The target was the ribonuclease VapC.

Target sequence: MERSLLDTDVYSEILRSKNPKIVERSDIYRAQFDRFTLSTVTVVELVSGLQRLQRNARIEALLDALDAEEVLPIDLDSATIAGRIHGDLVRTGRTIGHADPMIAAVAIRYALTLVTGNTQHFQRIVDLGYPLRLDDWRS

Starting nanobody, numbered sequentially along the chain: QLQLVESGGGLVQAGGSLRLSCTASGSTRLMGWFRQGPGKEREFVAVIVIASGNIYYVDSVKGRFTISRDNAKNTLYLQMNSLKSEDTAVYYCAAKGEDRDSSYFYWGKGTRVTVSS

The two are predicted to dock like this:
């Protein structure tokens, strides 16, 4: 397996432990690399969902679990890449969520394979010529 | 508490072969082998996912090492062929139990493999 950045939907499915293919791939990844790698964008998305429901104890439990993982920030270089991706998508009339350009940018910045269930959404970034590698742990 | 007992380590000449075994005391979801060379961190070697039977190897051992399992004896084997000096390490059996809430591996005590040139 390649060193990989997990997007929010994949990490959520790992936490739920219901999809046997994702569970198998996550076990192998952790055996090989020990820690999952996430972006701070995933932290924003997860905390936002829990805060909306005022699940403060769940937020604290999430942050405790993430202490054992590698969480990569959106730095200036990543933000610049994300801005270019988003601008290119808007210019070509292709609408994508605001988080997806940022997640893709982190994967590109740190030379990580992006693991997602939404490969068709990120393929548009690959088609623009960005050096983004994709993987899907469901297939 | 899942217990793992390894055996089969020893001294072997480069190009030679060894077979390691690991017996688990209970049900496992995943079993495999890790190794730690002198002055190095422990690294992944090979694992089998029990439910699917899928096997994964680190690139440096592909084609030389083979995992197999005897379900009746709850025993995992590692056949190591074409051994190289860089394969010298303590080899640890590792497993995940059926505990859904734990990412924790259970570890054996290890068995030493020394490959002389």
């Amino acid at each position: 397996m390649e060193r990989s950045l997990l997007d929010t939907d994949v990490y959520s499915e790992i936490l739920r432990s219901k999809n046997p293919k994702i569970v198998e791939r996550s076990d192998i990844y952790r055996a090989q690399f020990d820690r999952f790698t996430l972006s701070t964008v995933t932290v924003v998305e997860l905390v936002s969902g829990l805060q909306r429901l005022q699940r403060n104890a769940r937020i604290e439990a999430l942050l405790d679990a993430l202490d054992a993982e590698e969480v990569l920030p959106i730095d200036l270089d990543s933000a610049t890449i994300a801005g270019r991706i988003h601008g290119d998508l808007v210019r070509t009339g292709r609408t994508i969520g605001h988080a997806d350009p940022m997640i893709a940018a982190v994967a590109i910045r740190y030379a990580l394979t992006l693991v997602t269930g939404n490969t068709q959404h990120f393929q548009r970034i690959v088609d623009l010529g960005y050096p983004l590698r994709l993987d899907d742990w469901r297939s | 508490q899942l217990q793992l007992v390894e055996s089969g380590g020893g001294l072997v000449q480069a190009g030679g072969s060894l077979r390691l075994s690991c017996t688990a005391s209970g049900s496992t979801r995943l079993m495999g082998w890790f190794r730690q060379g002198p002055g190095k961190e422990r690294e992944f070697v090979a694992v089998i996912v029990i439910a699917s039977g899928n096997i994964y190897y680190v690139d440096s051992v592909k084609g030389r090492f083979t995992i197999s399992r005897d379900n009746a004896k709850n025993t995992l084997y590692l056949q190591m062929n074409s051994l190289k000096s860089e394969d010298t390490a303590v080899y640890y059996c590792a497993a995940k139990g059926e505990d859904r809430d734990s990412s924790y591996f259970y570890w054996g005590k290890g068995t030493r493999v020394t490959v002389s040139s």

All structures described here, and all gains, losses and neutral effects, were computed rather than measured.

## Mutant 1

R29K and N54K altered two polar contacts of the starting binder: Arg29 formed a salt bridge with target Asp27, and Asn54 lay against target Glu24 and hydrogen-bonded to it. The pair was predicted to impair binding and was dropped. No reliable binding pose emerged. Since lysine preserves the charge at position 29, the loss may have reflected arginine's geometry, the change at 54, or both.

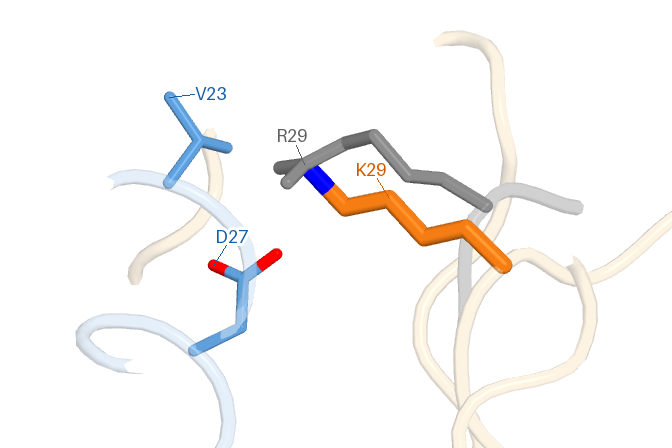
R29K, with the old side chain in gray, the new one in orange, and target Val23 and Asp27 in blue. In every panel, a dashed line is a polar contact in that particular model; the text goes by what most predictions agree on, which may be fewer bonds.

## Mutant 2

R29P and N54Q were combined with V47L and Y56I. Binder Val47 and Tyr56 both rested on target Ile28, and Tyr56 also hydrogen-bonded to target Glu24. This mutant greatly underperformed the starting design in silico. Its placement was uncertain, plausibly because contacts with three residues of one target helix were disturbed together.

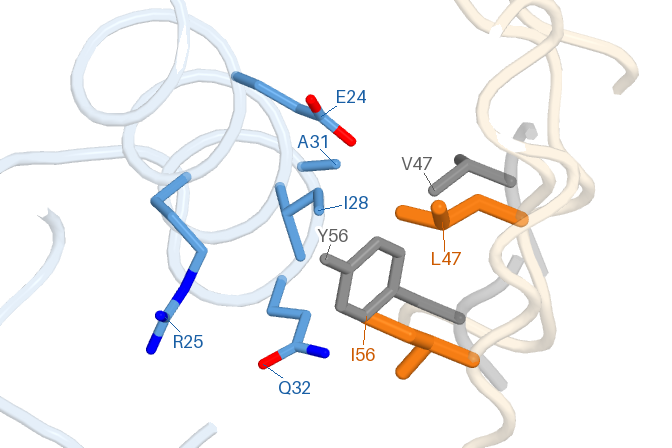
Y56I and V47L beside target Glu24, Arg25, Ile28, Ala31 and Gln32.

## Mutant 3

R29A and N54Y again replaced the binder residues that met target Asp27 and Glu24. A large predicted loss followed, leaving the starting design as the current lead. The complex could not be modelled with confidence. Alanine cannot form the salt bridge, a likely contributor, although the tyrosine's effect was not separated.

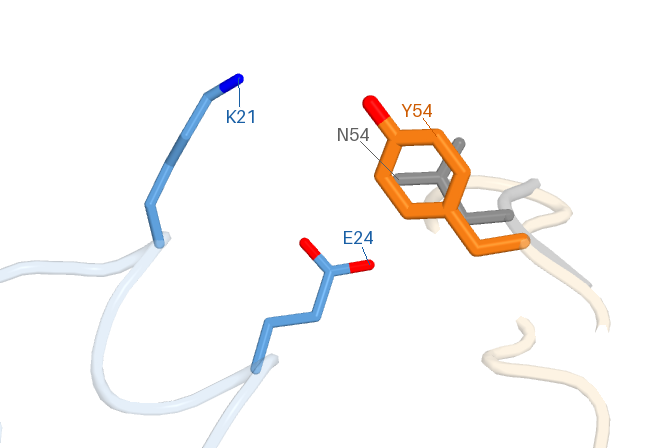
N54Y near target Lys21 and Glu24.

## Mutant 4

N54Y, opposite target Glu24, was paired with K96M, which replaced the binder's second salt bridge to target Asp27. The combination was predicted to be harmless but offered no advantage and was not kept. Met96 lay against Asp27 and Tyr54 against target Ile28, while binder Tyr56 exchanged its Glu24 hydrogen bond for packing and a backbone hydrogen bond with target Met1. The charge of Lys96 thus appeared dispensable, and the tolerance of Tyr54 here cast suspicion on R29A in mutant 3.

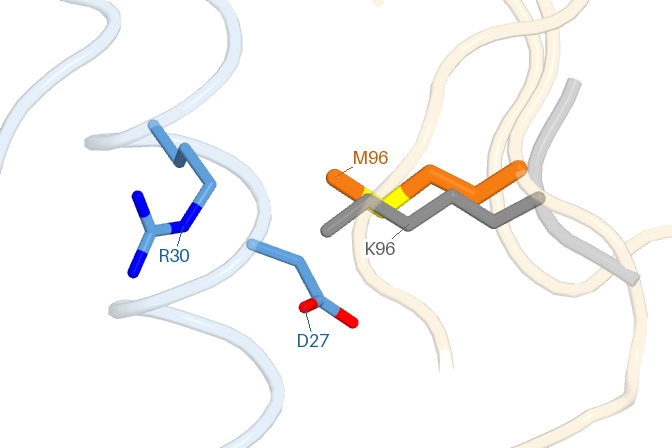
K96M with target Asp27 and Arg30.

## Mutant 5

V49L enlarged a binder valine that touched target Glu24, and Y56K replaced the tyrosine spanning target Glu24 and Ile28. Together they were predicted to be harmful, and neither was retained. No dependable pose was obtained. Lysine may have covered the nonpolar Ile28 less well than a ring did, or leucine may have crowded the helix.

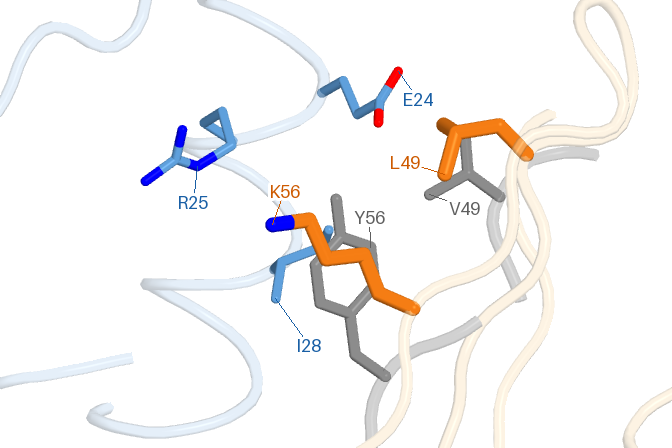
Y56K and V49L alongside target Glu24, Arg25 and Ile28.

## Mutant 6

This mutant carried R29H, V49A, S52Y and F105E. In the current lead, Arg29 paired with target Asp27, Val49 touched target Glu24, Ser52 hydrogen-bonded to that glutamate, and Phe105 covered target Ala31. The replacements were predicted to impair binding severely and were discarded. The new contacts could not be assigned, but weakening a salt bridge while putting a carboxylate against a nonpolar patch was probably costly.

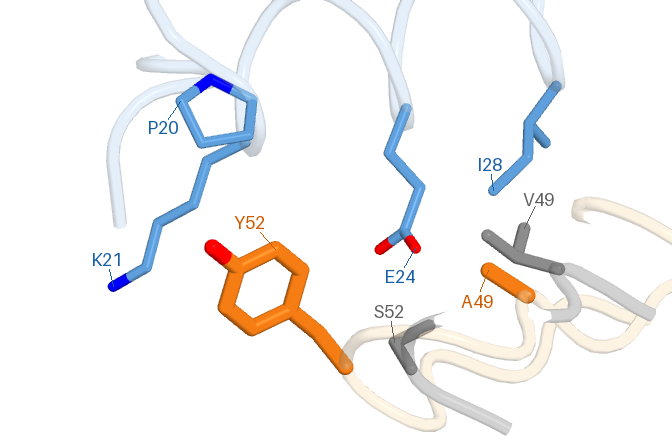
S52Y and V49A near target Pro20, Lys21, Glu24 and Ile28.

## Mutant 7

L30R and F105Y changed binder Leu30, which leaned on target Asp27, and binder Phe105, over target Ala31. In silico, the mutant underperformed by a wide margin, and the current lead stood. There was no trustworthy pose to inspect. Despite the nearby acid, the site may have lacked room for a long arginine, or the added hydroxyl may have been awkward to bury.

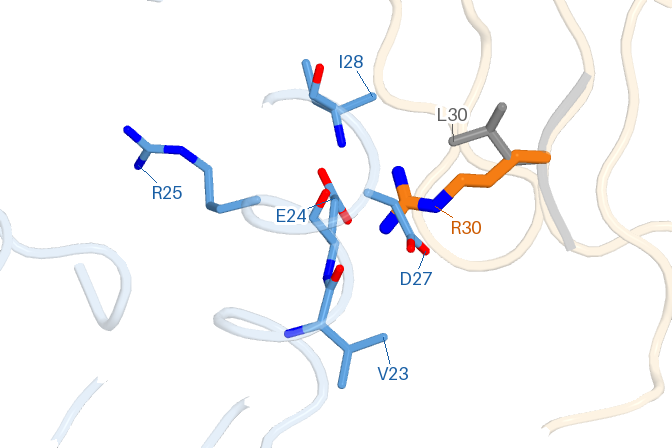
L30R, laid onto the earlier design's pose, with target Val23, Glu24, Arg25, Asp27 and Ile28.

## Mutant 8

N54R and K96L replaced a hydrogen-bonding partner of target Glu24 and a salt-bridge partner of target Asp27, respectively. Predicted binding was essentially unchanged, so the starting design remained the current lead. Binder Arg54 formed a salt bridge with Glu24, and Leu96 settled against Asp27. Either both replacements were nearly neutral or their effects cancelled.

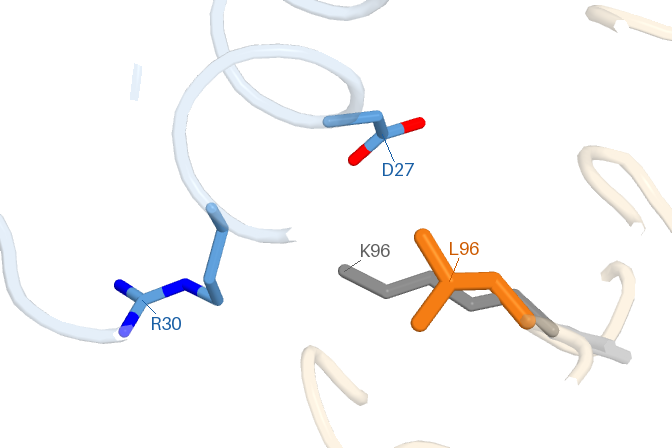
K96L beside target Asp27 and Arg30.

## Mutant 9

K96L, at the salt bridge to target Asp27, was combined with R100P, at a binder arginine with no persistent target contact. The mutant outperformed the starting design in silico and became the current lead. Leu96 rested on Asp27, while Pro100 touched target Ser17 and hydrogen-bonded to it through the binder backbone. Binder Asp101 also gained a hydrogen bond to Ser17, and binder Arg29 and Phe105 added packing against target Asp27 and Arg30, respectively. Proline may have stiffened the binder loop in a shape that reached the Ser17 loop, although it was never tested without Leu96.

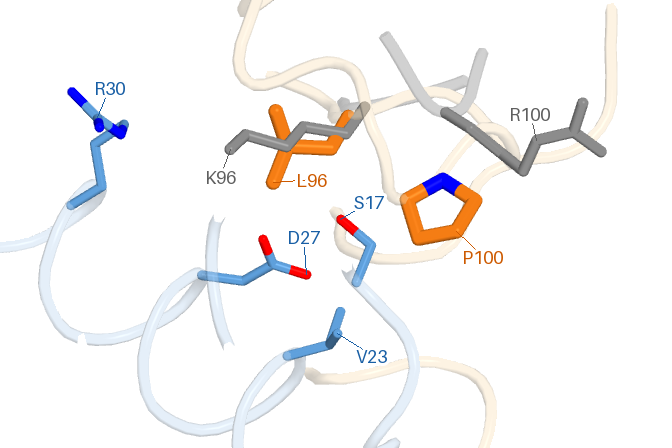
K96L and R100P with target Ser17, Val23, Asp27 and Arg30.

## Mutant 10

R29K and F105H replaced the arginine that packed and paired with target Asp27 and the phenylalanine lying across target Arg30 and Ala31. The predicted loss was large, and both were dropped. No convincing pose was found. Lysine lacks arginine's flat, multiply hydrogen-bonding tip, and histidine is smaller and more polar than phenylalanine, so either seemingly mild change could have loosened the fit.

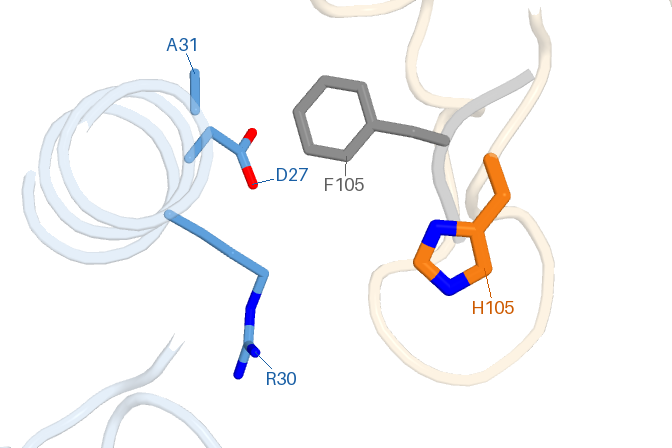
F105H, laid onto the earlier design's pose, near target Asp27, Arg30 and Ala31.

## Mutant 11

R29M, S52E, Y56F and D101R were introduced together. Binder Arg29 had paired with target Asp27, Tyr56 had touched target Ile28, and Ser52 and Asp101 had hydrogen-bonded to target Glu24 and Ser17, respectively. The set was predicted to be very harmful and was not carried forward. The binding geometry was unresolved, but removal of the salt bridge and repulsion between binder Glu52 and target Glu24 were plausible causes.

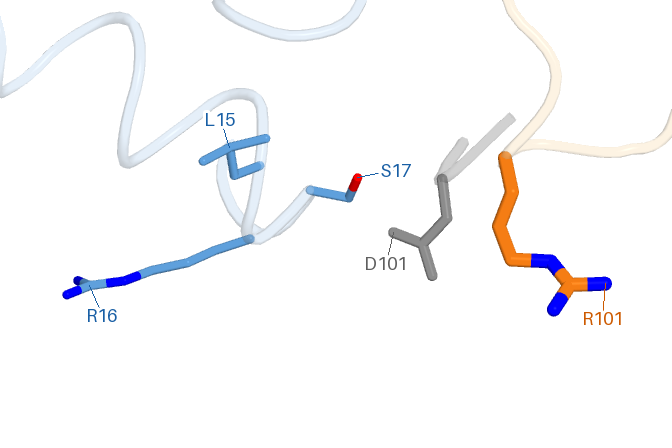
D101R next to target Leu15, Arg16 and Ser17.

## Mutant 12

V49A shortened a binder side chain then touching target Glu24 and Ile28, and S103R lengthened one touching target Arg30. The result was a predicted gain, and both replacements entered the current lead. Ala49 kept the Glu24 contact, while binder Val47 took up contact with Ile28. Arg103 lay along target Arg30 and hydrogen-bonded to the backbone of target Ile14. That added reach may have outweighed the proximity of two positive charges and some lost packing by binder Arg29, Pro100 and Phe105, though the smaller Ala49 could also have helped.

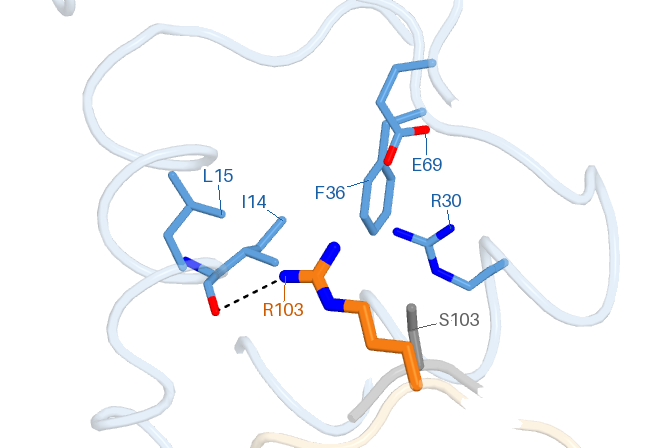
S103R among target Ile14, Leu15, Arg30, Phe36 and Glu69.

## Mutant 13

R29N replaced the salt-bridge partner of target Asp27, and Y56L replaced the ring that now contacted target Met1 and Ile28. The mutant underperformed the current lead in silico and was set aside. Asn29 made no lasting contact, and Leu56 reached only Ile28. Binder Leu30 gained contact with Ile28, but binder Asp101 lost its hydrogen bond to target Ser17. The shorter side chains apparently could not span the same distances, and asparagine offered Asp27 no opposite charge.

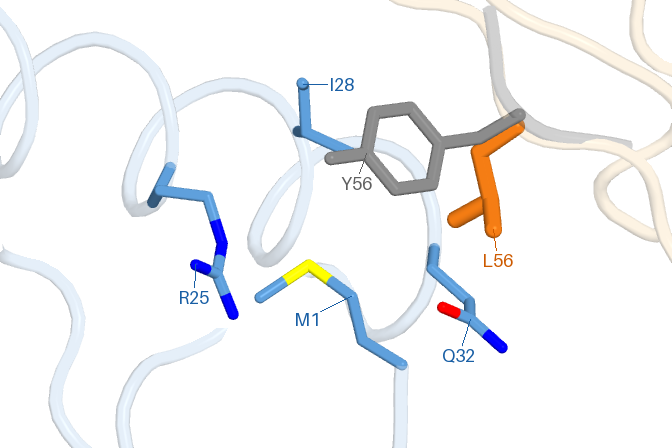
Y56L with target Met1, Arg25, Ile28 and Gln32.

## Mutant 14

The replacements were I50T, A51S, D101R and S102D. Of the original binder residues, only Asp101 engaged the target consistently, through a hydrogen bond to Ser17. The combination was predicted to improve binding and became the current lead. Arg101 only grazed target Ser17, and the other new residues made no stable contact, so the contacts did not explain the gain.

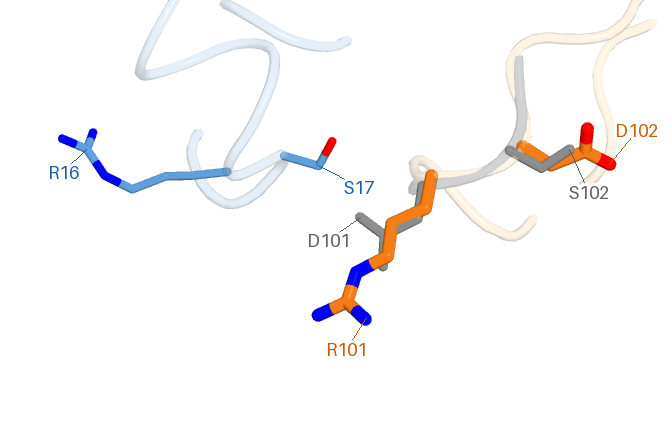
D101R and S102D near target Arg16 and Ser17.

## Mutant 15

V47N and A49K placed polar side chains where binder Val47 met target Ile28 and binder Ala49 met target Glu24. They were predicted to impair binding sharply and were rejected. The binder could not be positioned reliably. Asparagine probably suited Ile28 poorly, and lysine, despite its complementary charge, may have been too large to fit beside Glu24.

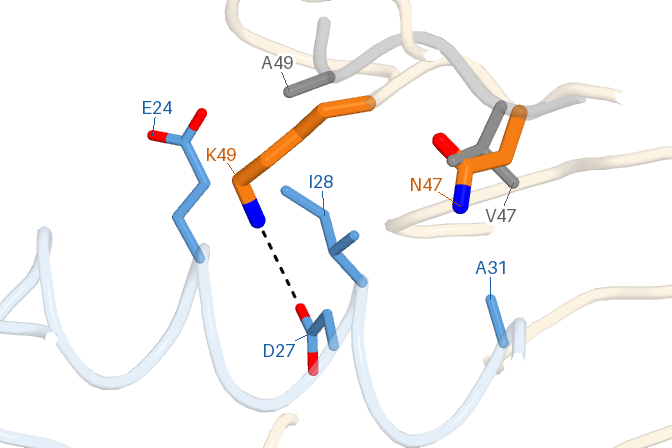
V47N and A49K beside target Glu24, Asp27, Ile28 and Ala31.

## Final design and predicted preferences

Mutant 14 was the best design overall and far outperformed the starting nanobody in silico, with a confidently modelled interface. It carried V49A, I50T, A51S, K96L, R100P, D101R, S102D and S103R.

Final sequence: QLQLVESGGGLVQAGGSLRLSCTASGSTRLMGWFRQGPGKEREFVAVIATSSGNIYYVDSVKGRFTISRDNAKNTLYLQMNSLKSEDTAVYYCAALGEDPRDRYFYWGKGTRVTVSS

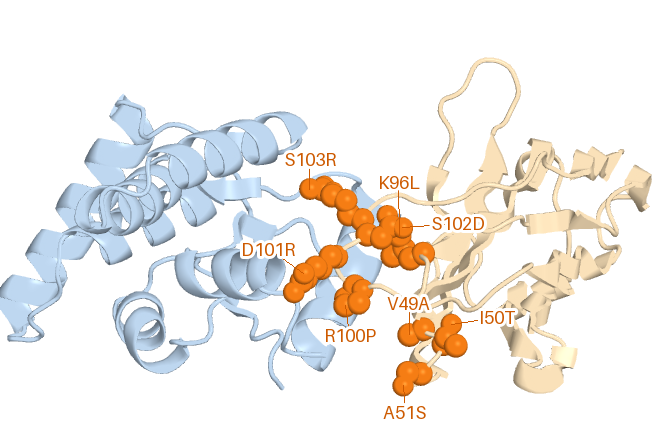
The final complex, with the target in pale blue, the binder in pale orange, and side chains that differ from the start as orange spheres.

The predictions favored a binder that matched both the acidic and the nonpolar parts of the target helix running through Val23 to Gln32. Target Asp27 took a salt bridge from binder Arg29, flanked by Leu30 and Leu96, and did not appear to need a second positive partner. Target Glu24 took hydrogen bonds from binder Ser52 and Asn54, with a small residue at 49 alongside; position 54 also tolerated tyrosine or arginine when 96 was nonpolar. Hydrophobic cover came from binder Val47 and Tyr56 on target Ile28, and from binder Phe34, Phe44 and Phe105 around target Ala31.

At the edge of the site, the predictions favored a binder loop with extra reach. In the final model, its rigid Pro100 contacted target Ser17 and Val23, and its long Arg103 lay along target Arg30 and formed a salt bridge with target Glu69.

Every mutant that replaced binder Arg29, Tyr56 or Phe105, even conservatively, showed a predicted loss. So did those with arginine at 30, leucine or asparagine at 47, or a larger residue at 49 or 52. The predictions argued against these changes, although none was examined alone.